# Mutating a minibinder against a bacterial tetratricopeptide repeat-like protein

A phenylalanine stands out from one helix of the target, its aromatic ring bordered by hydrophobic side chains on one side and charged ones on the other. The target is a bacterial tetratricopeptide repeat-like domain-containing protein, and its partner here is an 85-residue minibinder. Every structure and binding outcome below is a computational prediction, and none comes from an experiment.

Target sequence: MKFDYRLPVLIAVLAVASAYYNVTRRAVPPGITQEEHFKRAEELHSKILREDGSIDKNKVREALAEYKLALDASDLRLSAKSHIGAGQMNILEGDTSAAIAEWKNVSVILPGDFESLRAMKSIADAMKENGQKEDAKEWYKKIVSEFGDSKLPQAMKVIVNSTRKEMN

Starting binder: SLAQVLALAQQIVDVLQKNGRKLRILRAAMKSSDDEIRKNGKTRYNITANRVLWSVLEIAMKIEAVIKRAFATGGGGDIRRALAA

Computed backbone of the complex, before any changes:
Amino acid sequence: MKFDYRLPVLIAVLAVASAYYNVTRRAVPPGITQEEHFKRAEELHSKILREDGSIDKNKVREALAEYKLALDASDLRLSAKSHIGAGQMNILEGDTSAAIAEWKNVSVILPGDFESLRAMKSIADAMKENGQKEDAKEWYKKIVSEFGDSKLPQAMKVIVNSTRKEMN
Amino acid sequence: SLAQVLALAQQIVDVLQKNGRKLRILRAAMKSSDDEIRKNGKTRYNITANRVLWSVLEIAMKIEAVIKRAFATGGGGDIRRALAA
Repeated sequence: MKFDYRLPVLIAVLAVASAYYNVTRRAVPPGITQEEHFKRAEELHSKILREDGSIDKNKVREALAEYKLALDASDLRLSAKSHIGAGQMNILEGDTSAAIAEWKNVSVILPGDFESLRAMKSIADAMKENGQKEDAKEWYKKIVSEFGDSKLPQAMKVIVNSTRKEMN
Repeated sequence: SLAQVLALAQQIVDVLQKNGRKLRILRAAMKSSDDEIRKNGKTRYNITANRVLWSVLEIAMKIEAVIKRAFATGGGGDIRRALAA
């Protein structure tokens, strides 16, 4: 009679690997996590508006710095949202080119995603507002080309349909 | 589930309530006689409005996903009856 130890040994190895993985994932580094940097950036962003309608430029700078510390997050959605936020701070600083550069990274990180659609729309809208109407039209065409599939969620279809009007 | 949809709908309400005052302040700033306040108000209004829009759209996608999964598990007849109500 043969007793096969290969299955019990494999289960034990997987259990040890799972425990090690869970312990290492729960380890908190001594510094602030990239998720915490993103949360700080969002908090600063929410408070940049003063009661008189003016902008606290120090908070804009601080928010941009915090977004930049979250850009390389292993959570790709967090990274994408950080690039979007950084671009918005660059617009408030008056640097449209830097904003567009930040938003271009989102399509690399999450191609075909909701966040990519958001970033591409932001690029096109910023170019339009900056007087670069032909460049903006090229980006609107890219949106329709990439996201024109009828299988998209309804929320994304709303944006794609709105974008079709901007191509002309 | 219905509970998930209602929780997500409440998140939309929360986003709109949180940002409503900010948008009113910014709309008023856009009418200021001070050129810097007016320009900054327009830019900030556009950013805030954009963030509200995309937050609502993201929540709407979550609601759609919950409904879509319910239809997949409930079958076509249940979907038709739910839409007729």

In the starting model, binder helix 1 rests against the target loop around L49, while helix 2 runs from that loop past target Q88 and F114 to P153. Each step mutates the current lead, the best design so far.

## Step 1: I25M/E64N

The I25M/E64N substitutions are predicted to reduce affinity sharply. In the lead, binder I25 rests on target L49, while binder E64 lies against target P153 and Q154 and hydrogen-bonds to the Q154 backbone. The variant cannot be placed reliably. A shorter asparagine may miss that backbone, but either mutation could be responsible.

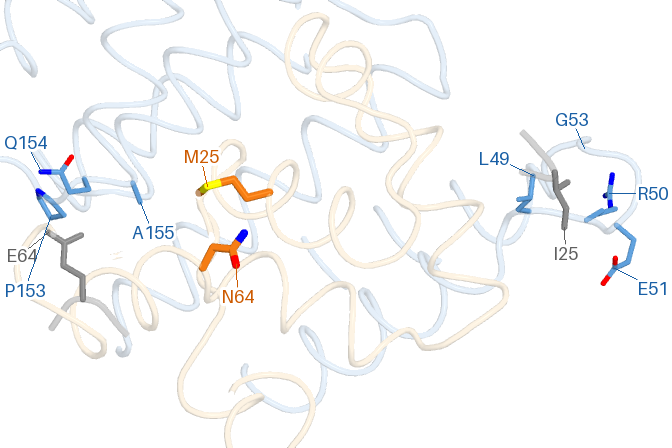
I25M/E64N laid onto the earlier pose, with old side chains gray, new ones orange and target residues, including L49, P153 and Q154, blue. The close-ups each come from a single predicted structure, whose polar contacts are dashed; the text goes by what most predictions agree on, which may be fewer bonds.

## Step 2: E58W

Modeling suggests that E58W greatly loosens binding relative to the current lead. Binder E58 forms a salt bridge with target K81 and touches F114, although it sits near the like charge of E115. Tryptophan yields no dependable pose. Losing the bridge and adding bulk probably cost more than relieving the repulsion gains.

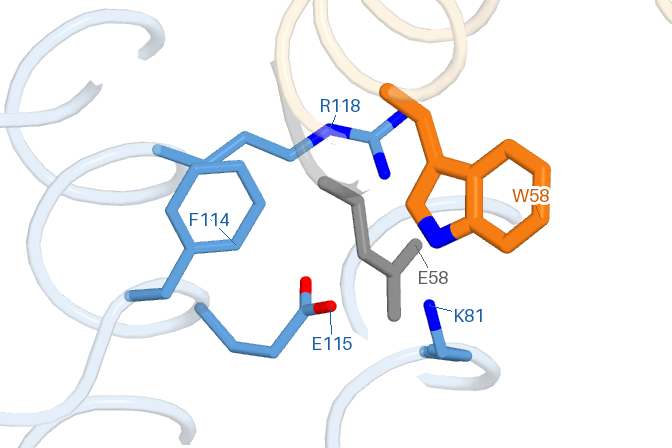
E58W laid onto the earlier pose, beside target K81, F114, E115 and R118.

## Step 3: R51I

The R51I variant is predicted to bind much worse. Binder R51 pairs with target E42 and lies along H45 and Q88. The variant's placement is uncertain, but a short, uncharged isoleucine cannot form the salt bridge, which suggests that this polar patch needs reach and positive charge.

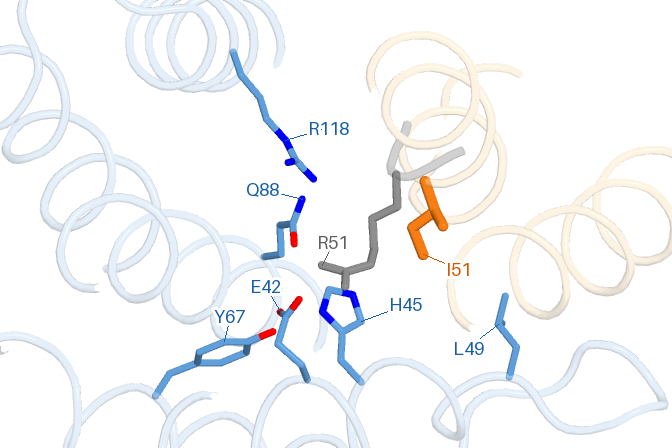
R51I with target E42, H45 and Q88.

## Step 4: K42A/T43S

The K42A/T43S variant is expected to engage the target far less strongly than the current lead does. Binder K42 only grazes target E129, and binder T43 only brushes target I91 and L92. Such light contacts do not explain so large a loss, and the variant has no reliable pose to inspect.

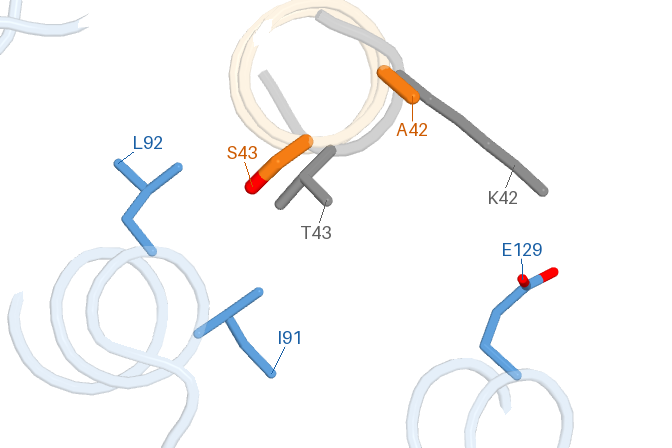
K42A/T43S laid onto the earlier pose, near target I91, L92 and E129.

## Step 5: N40Q/L53A

The N40Q/L53A substitutions reduce predicted affinity. Binder N40 sits against target I55, and binder L53 just reaches target I159. The model does not settle on a placement for the variant. A longer amide may fit the loop poorly, or alanine may leave a hydrophobic edge uncovered.

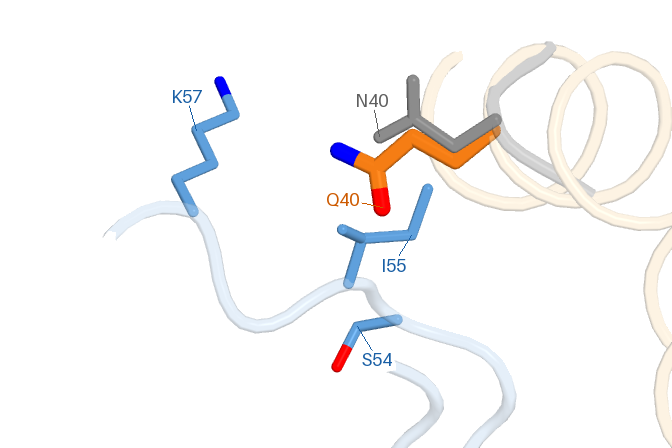
N40Q laid onto the earlier pose, beside target S54, I55 and K57.

## Step 6: I25F/M61F

Modeling suggests that I25F/M61F loosens binding considerably. Binder I25 contacts target L49, and binder M61 nestles among target F114, P153, A155 and M156. No trustworthy pose emerges, and a rigid ring may be hard to accommodate at either position. The starting design remains the current lead.

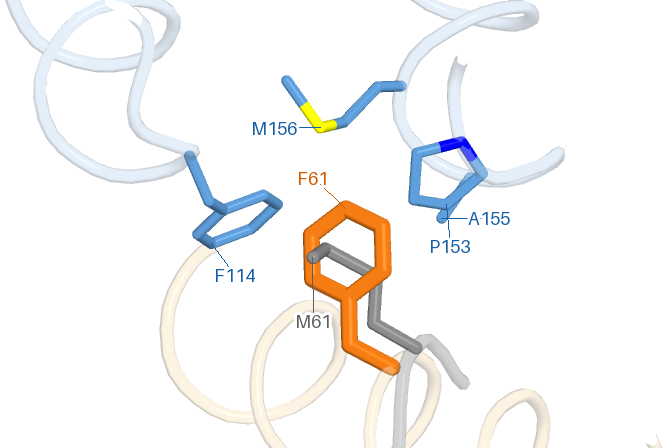
M61F laid onto the earlier pose, among target F114, P153, A155 and M156.

## Step 7: I37K/N50D

The I37K/N50D variant is predicted to bind much better, and it becomes the current lead. Binder N50 hardly reaches target Q88 and R118, whereas D50 hydrogen-bonds to the first and forms a salt bridge with the second. Binder I37 skims target D52, and K37 holds no stable contact. Elsewhere, binder K42 gains a salt bridge with target E129.

Aspartate keeps the size of asparagine while adding a charge that complements arginine. That makes N50D the likelier contributor, although neither mutation is tested alone.

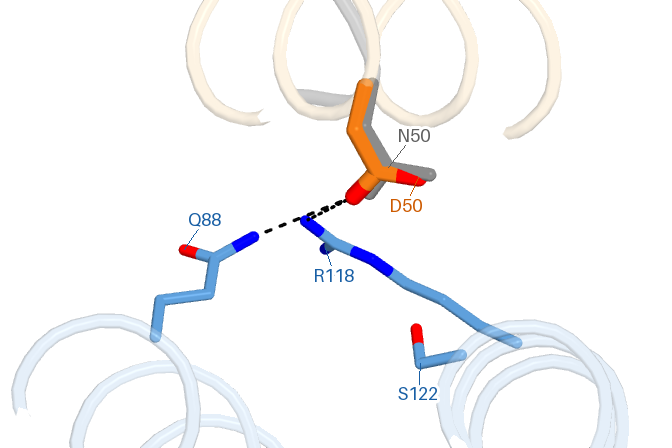
N50D with target Q88, R118 and S122.

## Step 8: K42Y

The K42Y variant is expected to engage the target far less strongly than the current lead does. The salt bridge from binder K42 to target E129 disappears, and tyrosine finds no lasting contact in its place. Because this mutation comes alone, it supports a role for the lysine's charge.

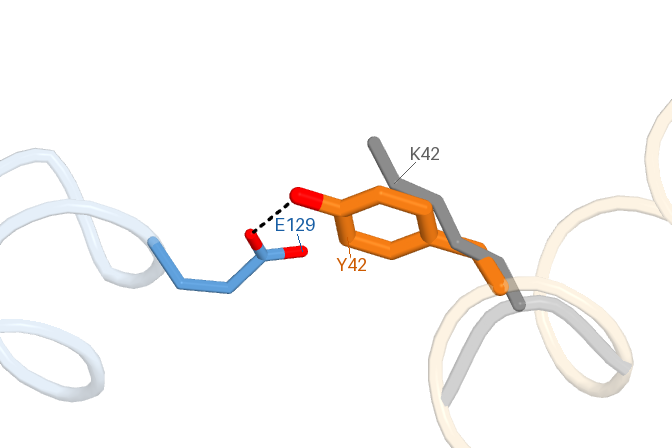
K42Y beside target E129.

## Step 9: R44P/E64M

The R44P/E64M substitutions sharply reduce computed affinity. In this lead, binder R44 hydrogen-bonds to the backbone of target G53 and leans on S54 and I55, while binder E64 still holds the target Q154 backbone. The variant has no reliable pose. Proline tends to disrupt helices and methionine cannot replace glutamate's hydrogen bond, so both are plausible causes.

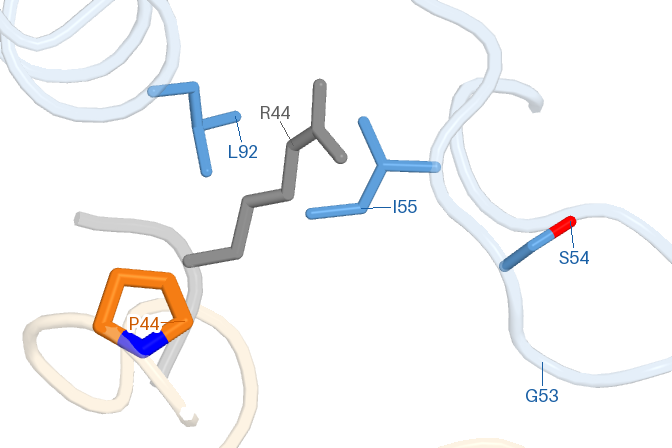
R44P with target G53, S54, I55 and L92.

## Step 10: L53W

The modeled complex suggests that L53W greatly loosens binding. Binder W53 settles against target I159, which leucine only grazes. Meanwhile binder R44 loses its hydrogen bond to target G53 and picks up contact with I48. The large ring may nudge the helix out of position, so closer local contact need not improve the whole interface.

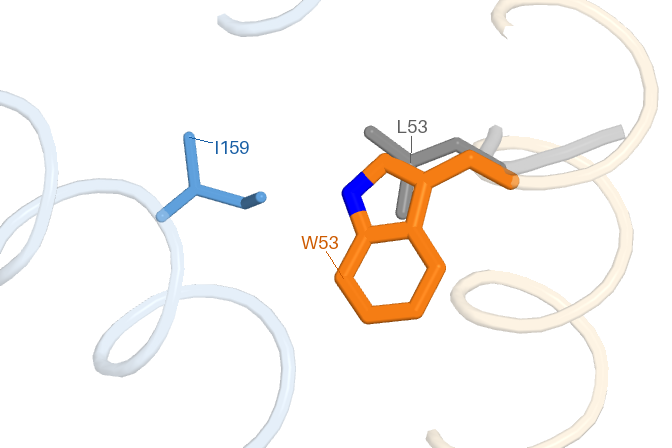
L53W beside target I159.

## Step 11: K42I/E58A

The K42I/E58A variant is predicted to bind much worse. Binder K42 and E58 form salt bridges with target E129 and K81, respectively, and both charges are removed. The resulting pose is uncertain, but the loss agrees with the single mutations K42Y and E58W.

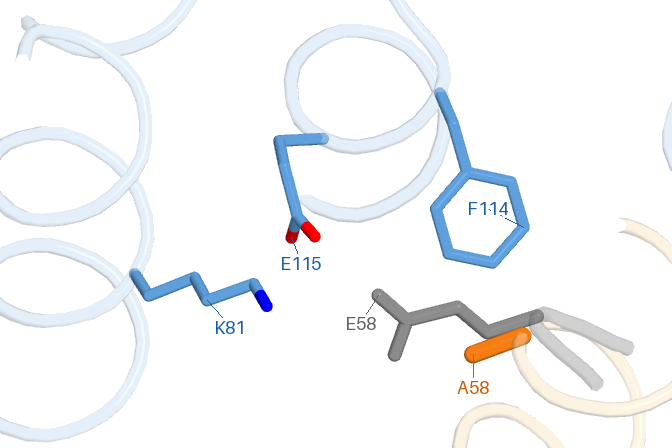
E58A with target K81, F114 and E115.

## Step 12: Q4E/F71L

The Q4E/F71L variant is expected to engage the target more strongly than the current lead does, and both mutations are carried forward. Neither binder position, 4 on helix 1 or 71 on helix 2, keeps a contact with the target before or after. The contacts therefore do not explain the gain.

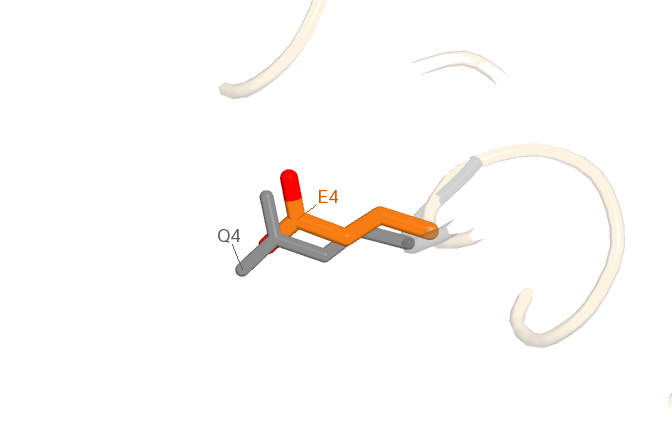
Q4E, with no target residue near enough to be drawn.

## Step 13: R44L

The R44L substitution enhances predicted affinity and joins the current lead. Binder R44 hydrogen-bonds to the target G53 backbone and touches I55. Leucine gives up that bond and fits against target L49, I55 and L92, a hydrophobic cluster that probably suits it better than a charged group.

Nearby, binder A29 meets target G53, binder E36 recovers its starting salt bridge with target K57, and binder K37 hydrogen-bonds to the target D52 backbone. The gain comes despite lost hydrogen bonds from binder D50 to target Q88 and from binder R51 to target H45.

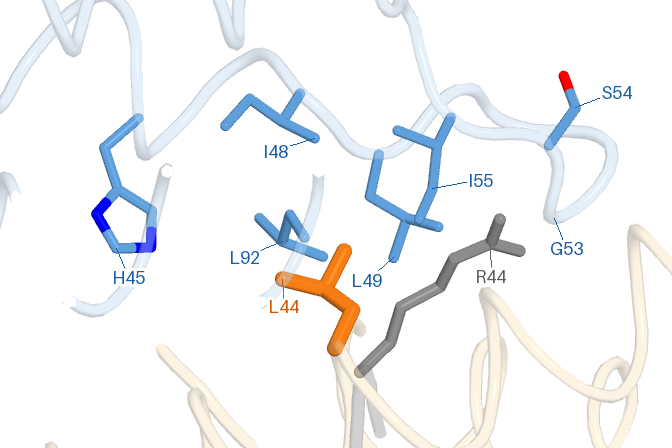
R44L with target L49, G53, I55 and L92.

## Step 14: E36R/L44K

The modeled complex suggests that E36R/L44K greatly loosens binding. Binder R36 puts a positive charge where glutamate paired with target K57, and binder K44 puts another where leucine met the hydrophobic cluster. Neither keeps a steady contact, and either mismatch could be to blame. The binder shifts, breaking the links from its R21, K22 and K37 to target E51, S46 and D52, respectively.

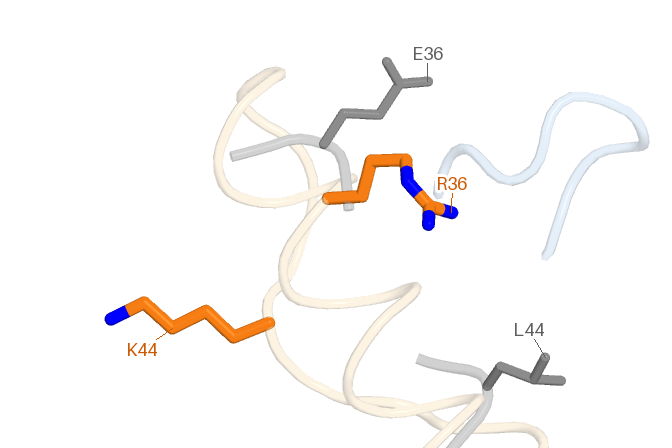
E36R/L44K with the old binder laid onto the new pose and no target residue near enough to be drawn.

## Step 15: W54Q/M61W

The W54Q/M61W variant is predicted to bind much worse. Binder W54 spans target F114, L117, R118, K121 and I159, of which glutamine retains only F114 and R118. Binder W61 keeps target P153 and M156 but loses F114 and A155. Packing also lapses farther away, at target G53, Q88 and I91. A tryptophan at 61 apparently cannot stand in for one at 54, though the two effects are not separated.

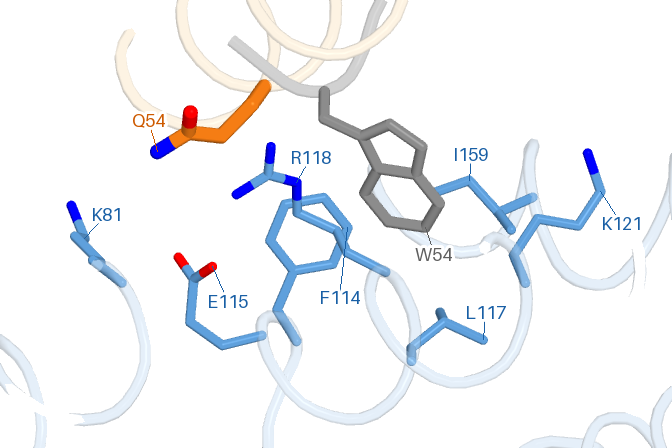
W54Q with target F114, L117, R118, K121 and I159.

## Step 16: I47F/M61Q

The I47F/M61Q variant is expected to engage the target far less strongly than the current lead does. Binder F47 touches target Q88, I91 and L92, as isoleucine does, but binder Q61 retains only target P153. On helix 1, binder R21 loses its salt bridge and K22 its hydrogen bond, while binder N40 gains a bond to the target G53 backbone. A polar amide may suit the patch around target F114 poorly, or the larger ring at 47 may displace the binder.

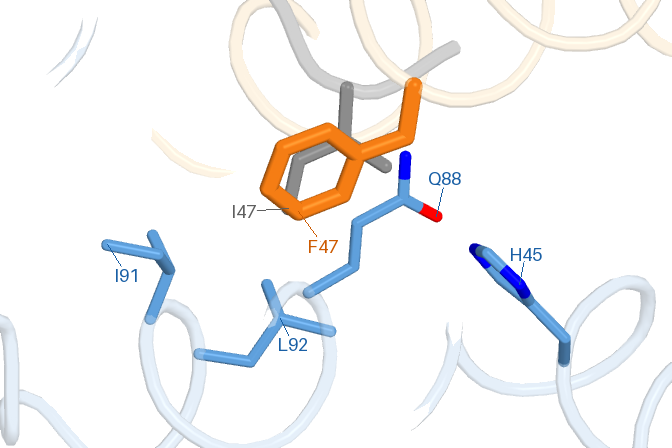
I47F with target H45, Q88, I91 and L92.

## Step 17: L57D

The L57D substitution is predicted to reduce affinity steeply. Binder L57 covers target F114, A155 and I159, while aspartate reaches only A155. Binder I47 also loses target I91, and binder R51 trades its contacts with target Q88 for a hydrogen bond to H45. The likely cause is a short, charged side chain on a nonpolar surface that offers it no partner.

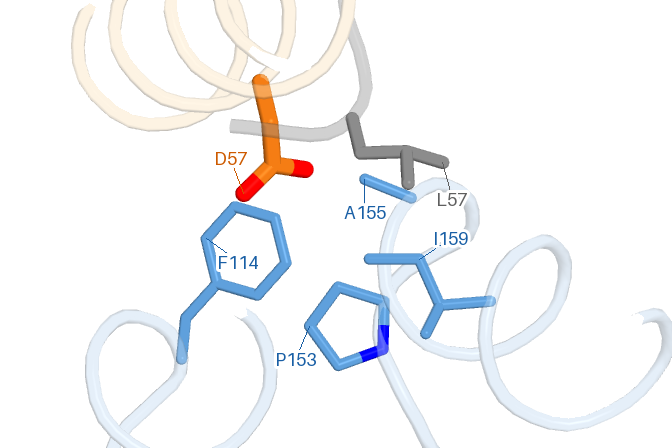
L57D with target F114, P153, A155 and I159.

## The resulting design: Q4E/I37K/R44L/N50D/F71L

The best design overall is the lead from step 13, which is predicted to bind much better than the starting binder and has a confidently modeled interface.

Final binder: SLAEVLALAQQIVDVLQKNGRKLRILRAAMKSSDDEKRKNGKTLYNITADRVLWSVLEIAMKIEAVIKRALATGGGGDIRRALAA

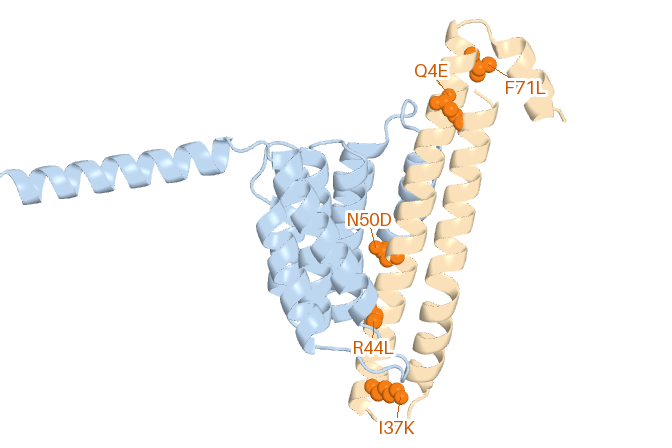
The whole final complex, with the target pale blue, the binder pale orange and the side chains of Q4E/I37K/R44L/N50D/F71L as orange spheres.

## What this target wants from a binder

The predictions favor a helix 2 that covers two hydrophobic patches. Binder W54, L57 and M61 surround target F114 with a broad aromatic ring, an aliphatic side chain and a flexible nonpolar one. Binder L44 and I47 cover the patch formed by target L49, I55, I91 and L92, helped by I25 and L26 from binder helix 1.

Around these patches, the models favor complementary charges: binder K42 with target E129, binder R51 with target E42, and binder E58 with target K81, each supported by a single mutation. Acidic residues at binder positions 36, 50 and 64, facing target K57, R118 and the Q154 backbone, also appear useful, though that evidence comes from paired mutations.

The predictions argue against removing those charges, placing charged or polar groups on the hydrophobic patches, and probably putting proline in helix 2. They also discourage extra bulk, since every variant that introduces an aromatic side chain at the interface is predicted to bind much worse.